A glutamate on a strand of riboflavin synthase from the Parcubacteria group stood out in the site examined here, because the starting nanobody engaged it with both CDR1 and CDR3.

Target sequence: MFTGIIEHQGTVKKKTATRLHVEATAGLIEQLTIGASIAVNGVCLTISKIPTETVFAFDVMSETLRRTTLGGLKLNAAVNLELPLRIGGHFGGHIVQGHVDGTAAITRIRRNGNSRVISFAAPEKILNHMVEQGSIAIDGVSLTLLKVSDTGFSIGIIPNTKDRTTLAHATVGLEVNVETDIVAKYVHKFINASLKKRHETR

Starting nanobody: ELQLVESGGGLVQAGGSLTVSCAASGFTFSSYYMGWSRQAPGKERELVAYIKPDGTTRYEDTVKGRFTISRDNAKNTLYLQMNSLKPEDTAMYYCARLSVSGNREPYWGQGTQVTVSG

All structures and outcomes were computational predictions, and none was confirmed by experiment. Residues are numbered sequentially along each chain, without an antibody numbering scheme.

The glutamate, target Glu175, was hydrogen bonded to binder Tyr33, and its backbone paired with that of CDR3. This loop also reached target Thr69, Gly72 to Lys74 and Ala78, while CDR2 and the framework lay against target Ala105, Thr107, Arg108, Pro123, Ser149 and Thr151. Each trial mutated the best nanobody so far, termed the baseline, and was compared with it.

## Trial 1: Lys52Tyr + Asn103Asp

Binder Lys52 had no stable partner, whereas Asn103 touched target Leu73 and Lys74 and hydrogen bonded to the backbone of Gly72 and Lys74. Predicted affinity decreased sharply, and no reliable binding mode emerged. Aspartate cannot donate hydrogen bonds to backbone carbonyls as asparagine can, a plausible cause, although the new tyrosine may have contributed.

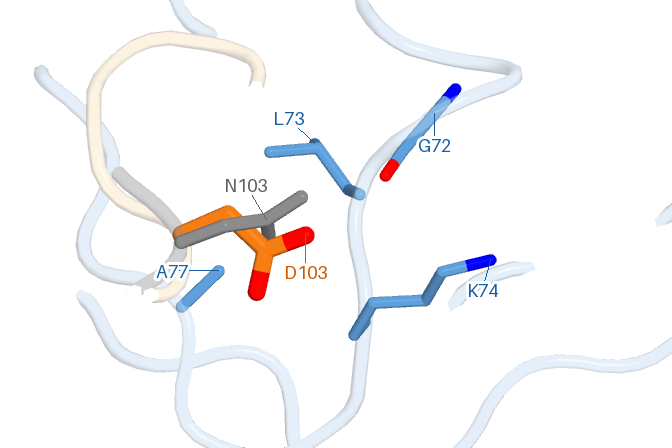
Asn103Asp is shown with the old side chain in gray, the new one in orange, and target Gly72, Leu73, Lys74 and Ala77 in blue. Here and below, any dashes link polar atoms that lie close in one sampled model; the text goes by what most predictions agree on, which may be fewer bonds.

## Trial 2: Ser101Lys + Gly102Ile

Binder Ser101 hydrogen bonded to target Asp139, rested on Leu174 and paired with the Glu175 backbone. Its neighbor Gly102 paired with the backbone of target Ala78. The variant ranked far worse and could not be placed with confidence. Large side chains probably did not fit where the main chains approached so closely.

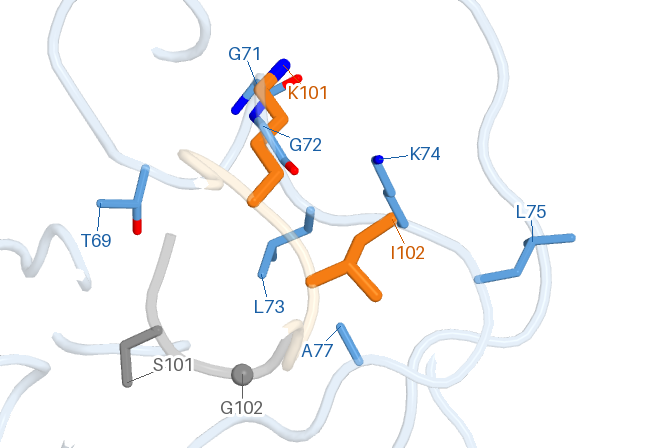
Ser101Lys + Gly102Ile is overlaid on the baseline pose, near target Thr69, Gly72, Leu73 and Lys74.

## Trial 3: Ser99Ala + Asn103Ser

Binder Ser99 made main-chain hydrogen bonds with target Gly173 and Glu175, and binder Asn103 lay along target Gly72 to Lys74. Predicted affinity increased, and the variant became the baseline.

Ala99 preserved the backbone pairing, suggesting that the hydroxyl was dispensable. Ser103 still touched target Lys74 and bonded to its backbone, but released Gly72 and Leu73. Elsewhere, the backbones of binder Tyr59 and Asp61 gained hydrogen bonds to target Thr151, and binder Arg104 met target Lys74. Binder Ser101 lost target Asp139, and binder Glu105 lost target Thr171. The smaller side chains may have let the nanobody settle differently, but neither mutation could be credited alone.

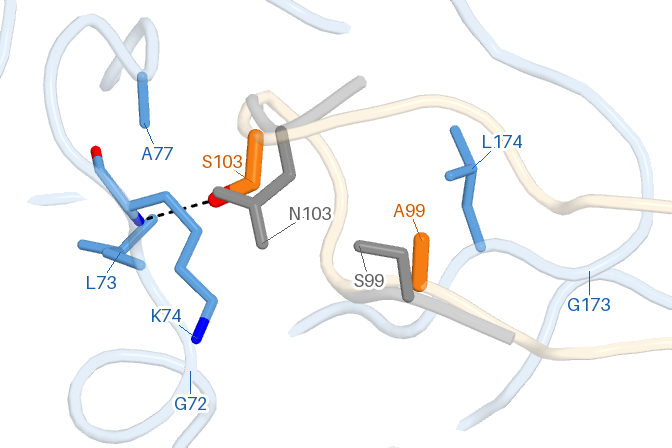
Ser99Ala + Asn103Ser is shown with target Gly72, Leu73, Lys74, Gly173 and Leu174.

## Trial 4: Ser101Trp

In the new baseline, binder Ser101 rested against target Leu174 and paired with the Glu175 backbone. Tryptophan was predicted to be highly damaging, leaving no well-defined complex. This single mutation implicated position 101 directly, most likely because an indole ring could not be housed without separating the paired backbones.

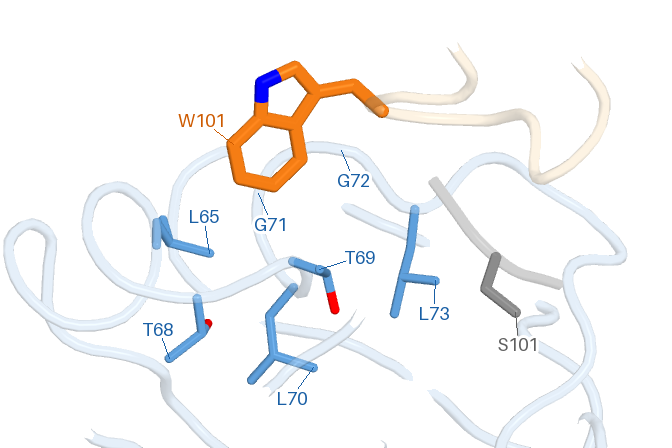
Ser101Trp is superimposed on the baseline pose, beside target Leu65 and Thr68 to Leu73.

## Trial 5: Ser103Tyr + Pro106Asn

Binder Ser103 bonded to the backbone of target Lys74, and binder Pro106 covered target Thr171, Gly173 and Leu174. A large decrease in predicted affinity followed, and the nanobody's position became uncertain. Tyrosine may have been too long to reproduce the serine's bond, and removing proline may have loosened CDR3.

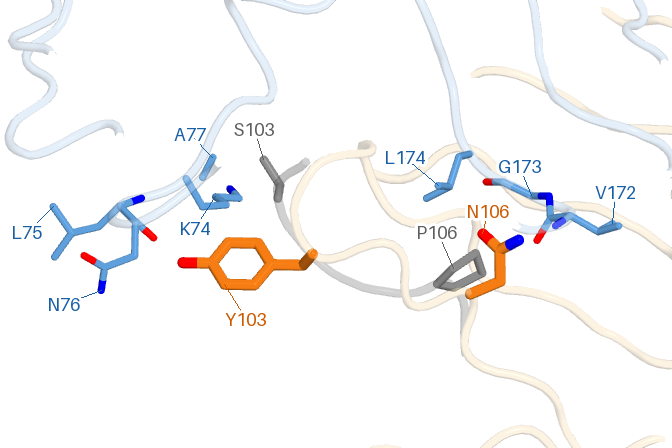
Ser103Tyr + Pro106Asn is overlaid on the baseline pose, with target Lys74 to Ala77 and Val172 to Leu174.

## Trial 6: Tyr50Trp + Tyr59Leu

In CDR2, Tyr50 leaned on target Ala105, and the Tyr59 backbone bonded to target Thr151. The pair ranked far worse.

Trp50 still reached target Ala105, but Leu59 made no lasting contact. Binder Asp61 lost its bond to target Ser149 and its backbone bond to Thr151, and binder Ala99 no longer paired with target Gly173. New contacts from binder Tyr32 to target Lys74 and from binder Ser101 to target Asp139 did not compensate. Such dispersed changes suggested that the whole nanobody had shifted.

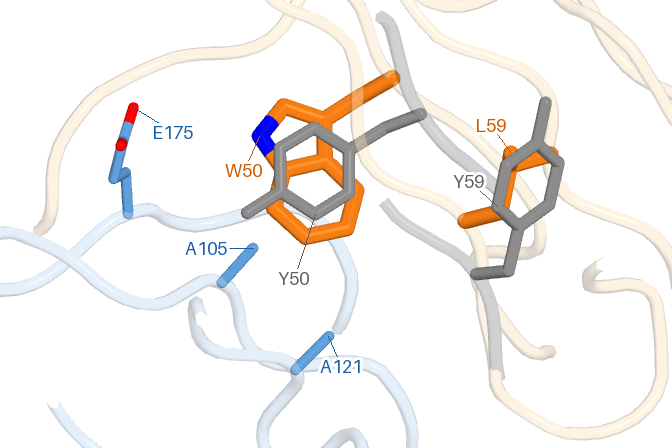
Tyr50Trp + Tyr59Leu is shown with target Ala105, Ala121 and Glu175.

## Trial 7: Tyr59His

Binder Tyr59, whose backbone bonded to target Thr151, was next replaced alone. Predicted affinity decreased. His59 only grazed that threonine, although binder Glu44 gained contact with target Arg108 and binder Glu60 bonded to target Thr107. The tyrosine ring may therefore have acted indirectly, by holding its own backbone in position.

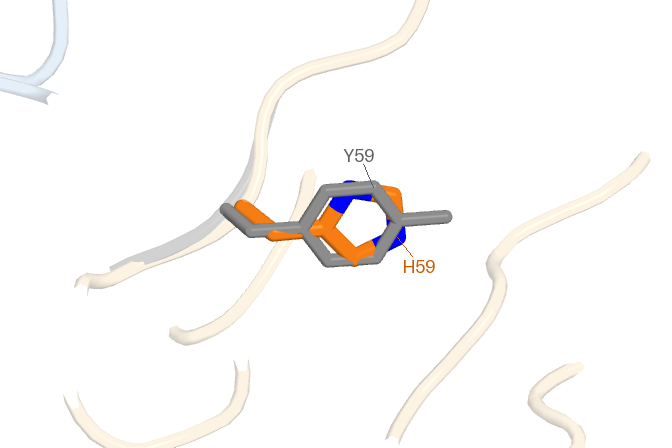
Tyr59His is shown with no target residue near enough to be drawn.

## Trial 8: Tyr50Phe + Gly102Ala

Binder Tyr50 touched target Ala105, and binder Gly102 paired with target Ala78. Although chemically modest, the mutations were predicted to be very damaging, and no dependable pose was found. Even a methyl group at position 102 may have crowded the target or distorted the turn, but an effect of the missing tyrosine hydroxyl could not be excluded.

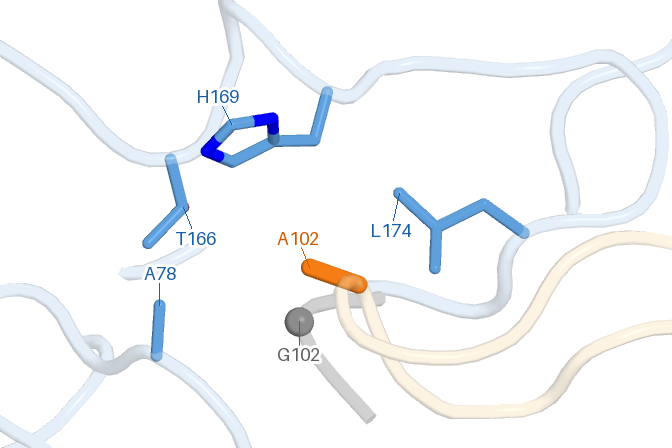
Gly102Ala is shown with target Ala78, Thr166, His169 and Leu174.

## Trial 9: Val100Gly + Gly102Ser

Binder Val100 nestled against target Thr69, Gly72 and Leu73, close to the bond between binder Gly102 and target Ala78. This variant ranked far below the baseline, with no credible arrangement on the target. Losing the valine's nonpolar surface, adding a side chain at position 102, or both could have accounted for the result.

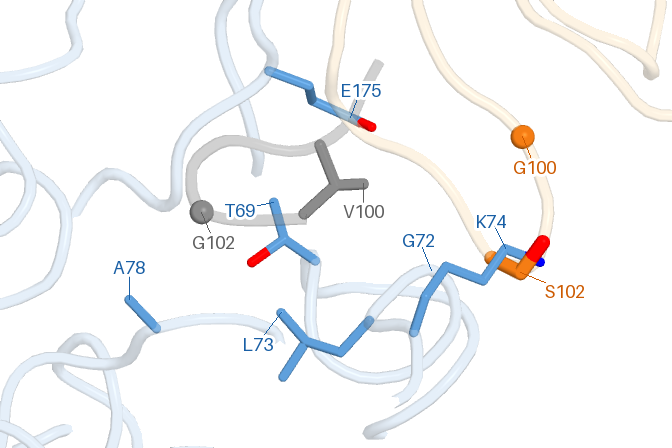
Val100Gly + Gly102Ser is superimposed on the baseline pose, among target Thr69, Gly72, Leu73, Ala78 and Glu175.

## Trial 10: Ala99Phe + Ser101Leu

Binder Ala99 and Ser101 together supplied the backbone pairing along target Gly173 to Glu175. Predicted affinity decreased steeply, and contacts could not be assigned. As with Ser101Trp, bulky side chains probably prevented the close approach that this pairing required.

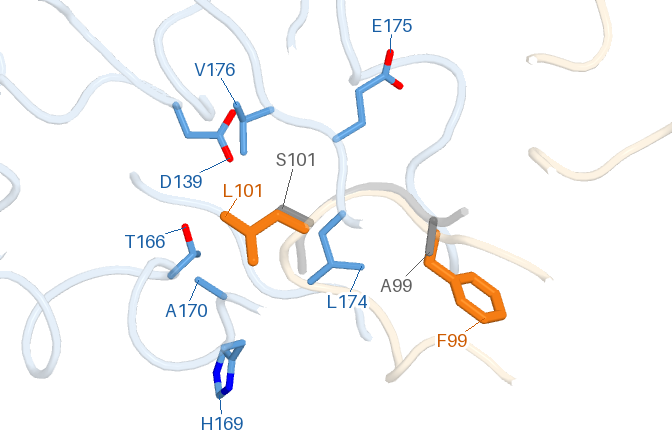
Ala99Phe + Ser101Leu is shown with target Asp139, Thr166 and Leu174 to Val176.

## Trial 11: Arg104Ser

Binder Arg104 lay against target Lys74, bringing positive charges close together. Serine was predicted to be advantageous and was carried forward.

Ser104 merely brushed target Lys74 and Leu174. Binder Tyr50 gained a hydrogen bond to the backbone of target Ala121, and binder Ser103 met target Leu73, while binder Tyr33 lost its bond to target Glu175. The improvement belonged to this mutation alone, and relief of charge repulsion was the likeliest explanation.

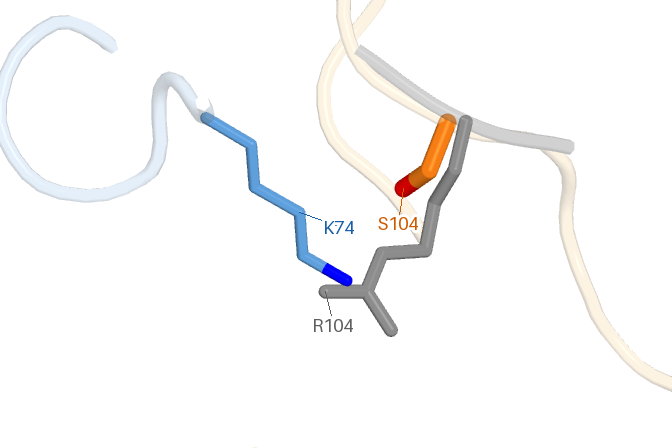
Arg104Ser is shown beside target Lys74.

## Trial 12: Gly102Ile + Ser104Trp

Binder Gly102 still paired with target Ala78, while binder Ser104 had only marginal contact with target Lys74 and Leu174. The combination ranked much worse and yielded no trustworthy complex. Every variant lacking Gly102 had behaved this way, which pointed to a need for glycine, though each had carried a second mutation.

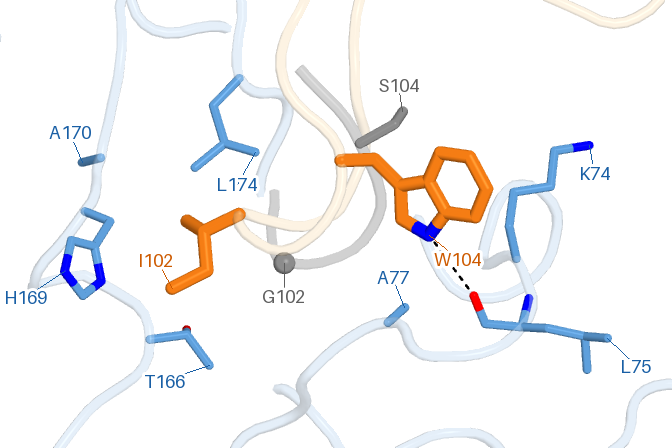
Gly102Ile + Ser104Trp is shown with target Lys74, Ala77, Thr166, His169 and Leu174.

## Trial 13: Ser104Tyr + Pro106Gly

The lightly engaged binder Ser104 was changed together with Pro106, which sat on target Gly173 and Leu174. The mutations were predicted to be severely damaging, and the binding mode was unresolved. As in trial 5, loss of proline may have cost both packing and loop rigidity, although an aromatic residue at position 104 could also have been responsible.

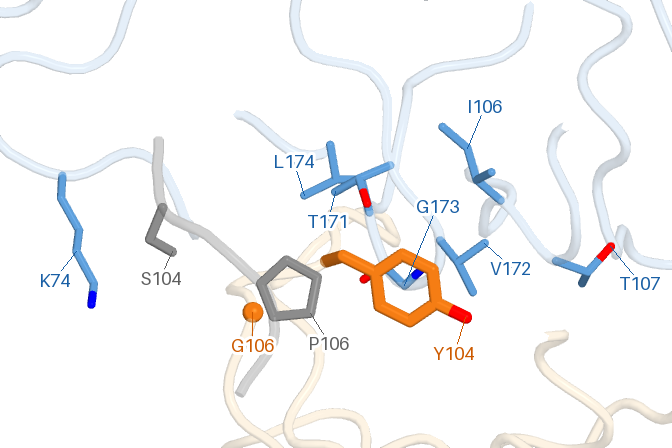
Ser104Tyr + Pro106Gly is overlaid on the baseline pose, near target Lys74 and Thr171 to Leu174.

## Trial 14: Leu98Tyr + Ala99Gly

Binder Leu98 contacted target Gly173, and binder Ala99 paired with target Gly173 and Glu175. Predicted affinity decreased greatly, with no secure placement of the nanobody. Glycine may have made the paired segment too flexible, or tyrosine may have fitted poorly against the target backbone.

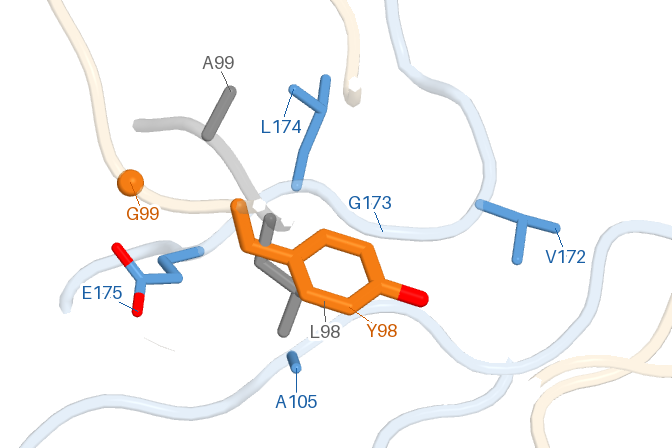
Leu98Tyr + Ala99Gly is superimposed on the baseline pose, with target Ala105 and Val172 to Glu175.

## Trial 15: Arg58Ile + Ala99Pro

Binder Arg58 lay across target Ala122 and Pro123, and binder Ala99 bonded to the main chain of target Gly173 and Glu175. The variant ranked far worse, and its interface could not be defined. Proline lacks the amide hydrogen used in strand pairing, making it the more likely cause, but the effect of isoleucine was not separated.

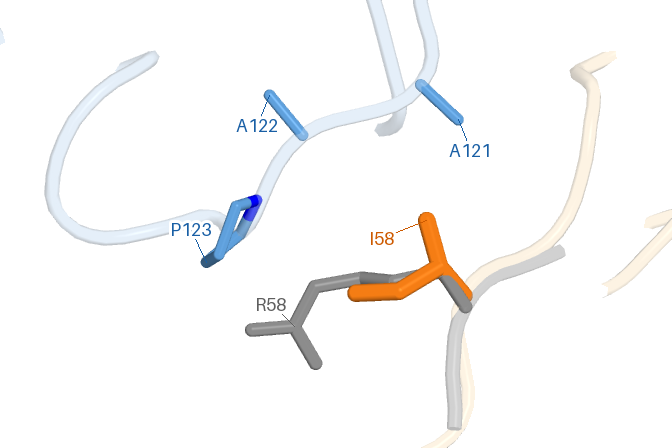
Arg58Ile is shown with target Ala121, Ala122 and Pro123.

## Trial 16: Tyr33Asp + Arg58Phe

Binder Tyr33 now touched target Glu175 without a hydrogen bond, and binder Arg58 remained on target Ala122 and Pro123. Predicted affinity increased, and both mutations entered the baseline.

Phe58 covered the same alanine and proline, a nonpolar surface well suited to an aromatic ring. Asp33 stayed against target Glu175 despite their like charges, and binder Lys52 formed a new salt bridge with that glutamate. The aspartate may have helped orient the lysine, or it may have been a cost outweighed by the phenylalanine.

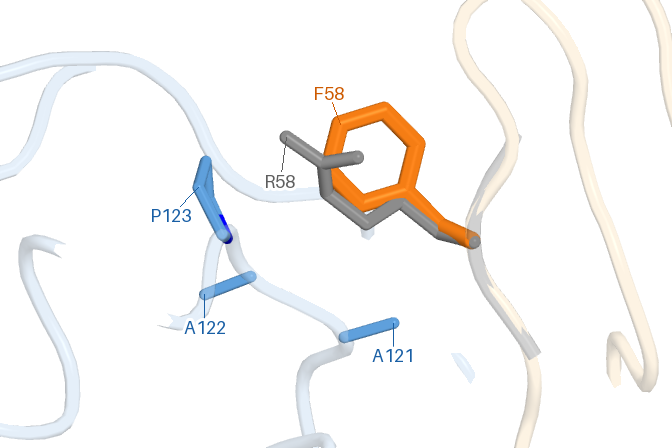
Arg58Phe is shown beside target Ala121, Ala122 and Pro123.

## Trial 17: Tyr50Thr + Val100Pro

Binder Tyr50 touched target Ala105 and bonded to the Ala121 backbone, while binder Val100 contacted target Thr69 and Gly72. The variant ranked worse and was not retained.

Pro100 kept the valine's contacts, but Thr50 had no consistent partner. Binder Phe58 moved from target Ala122 and Pro123 to Thr107, Ala121 and Thr151, and the salt bridge from binder Lys52 disappeared. These changes suggested that the tyrosine had braced CDR2, although a cost from proline remained possible.

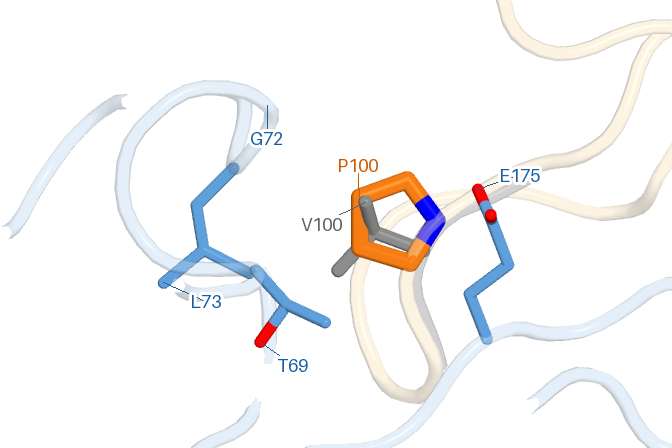
Val100Pro is shown with target Thr69, Gly72, Leu73 and Glu175.

## Final design and predicted preferences

The best design came from trial 16. It carried Tyr33Asp + Arg58Phe + Ser99Ala + Asn103Ser + Arg104Ser, ranked far better than the starting nanobody and had a confidently predicted interface.

Final sequence: ELQLVESGGGLVQAGGSLTVSCAASGFTFSSYDMGWSRQAPGKERELVAYIKPDGTTFYEDTVKGRFTISRDNAKNTLYLQMNSLKPEDTAMYYCARLAVSGSSEPYWGQGTQVTVSG

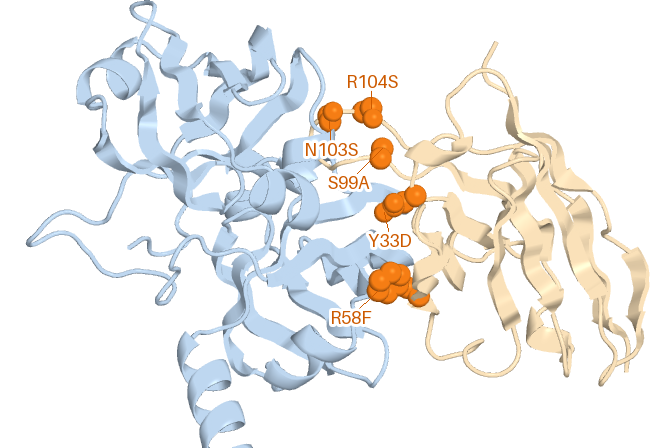
The final complex is shown with the target in pale blue, the binder in pale orange and the side chains that differ from the start as orange spheres.

The predictions favored a CDR3 whose backbone could pair with target Gly173, Glu175 and Ala78, using small residues at binder positions 99 and 101 to 103: alanine, serine, glycine and serine, respectively. Nonpolar binder Leu98, Val100 and Pro106 supplied the surrounding packing. At binder position 104, next to target Lys74, neutral serine was preferred to arginine.

Outside CDR3, the favored binder had Tyr50 reaching target Ala105 and Ala121, Phe58 over target Ala122 and Pro123, and Tyr59 with its backbone bonded to target Thr151. Binder Lys52, accompanied by Asp33, offered a positive charge to target Glu175. In the framework, Glu44 and Glu46 formed salt bridges with target Arg110 and Arg108, binder Leu47 paired with target Thr107, and binder Asp61 bonded to target Ser149 and Thr151, although these positions were never varied.

Single mutations argued most directly against tryptophan at binder position 101, histidine at 59 and arginine at 104. With less certainty, because the mutations came in pairs, the predictions also disfavored any side chain at 102, phenylalanine, glycine or proline at 99, aspartate or tyrosine at 103, aromatic residues at 104, and replacement of Tyr50 or Pro106.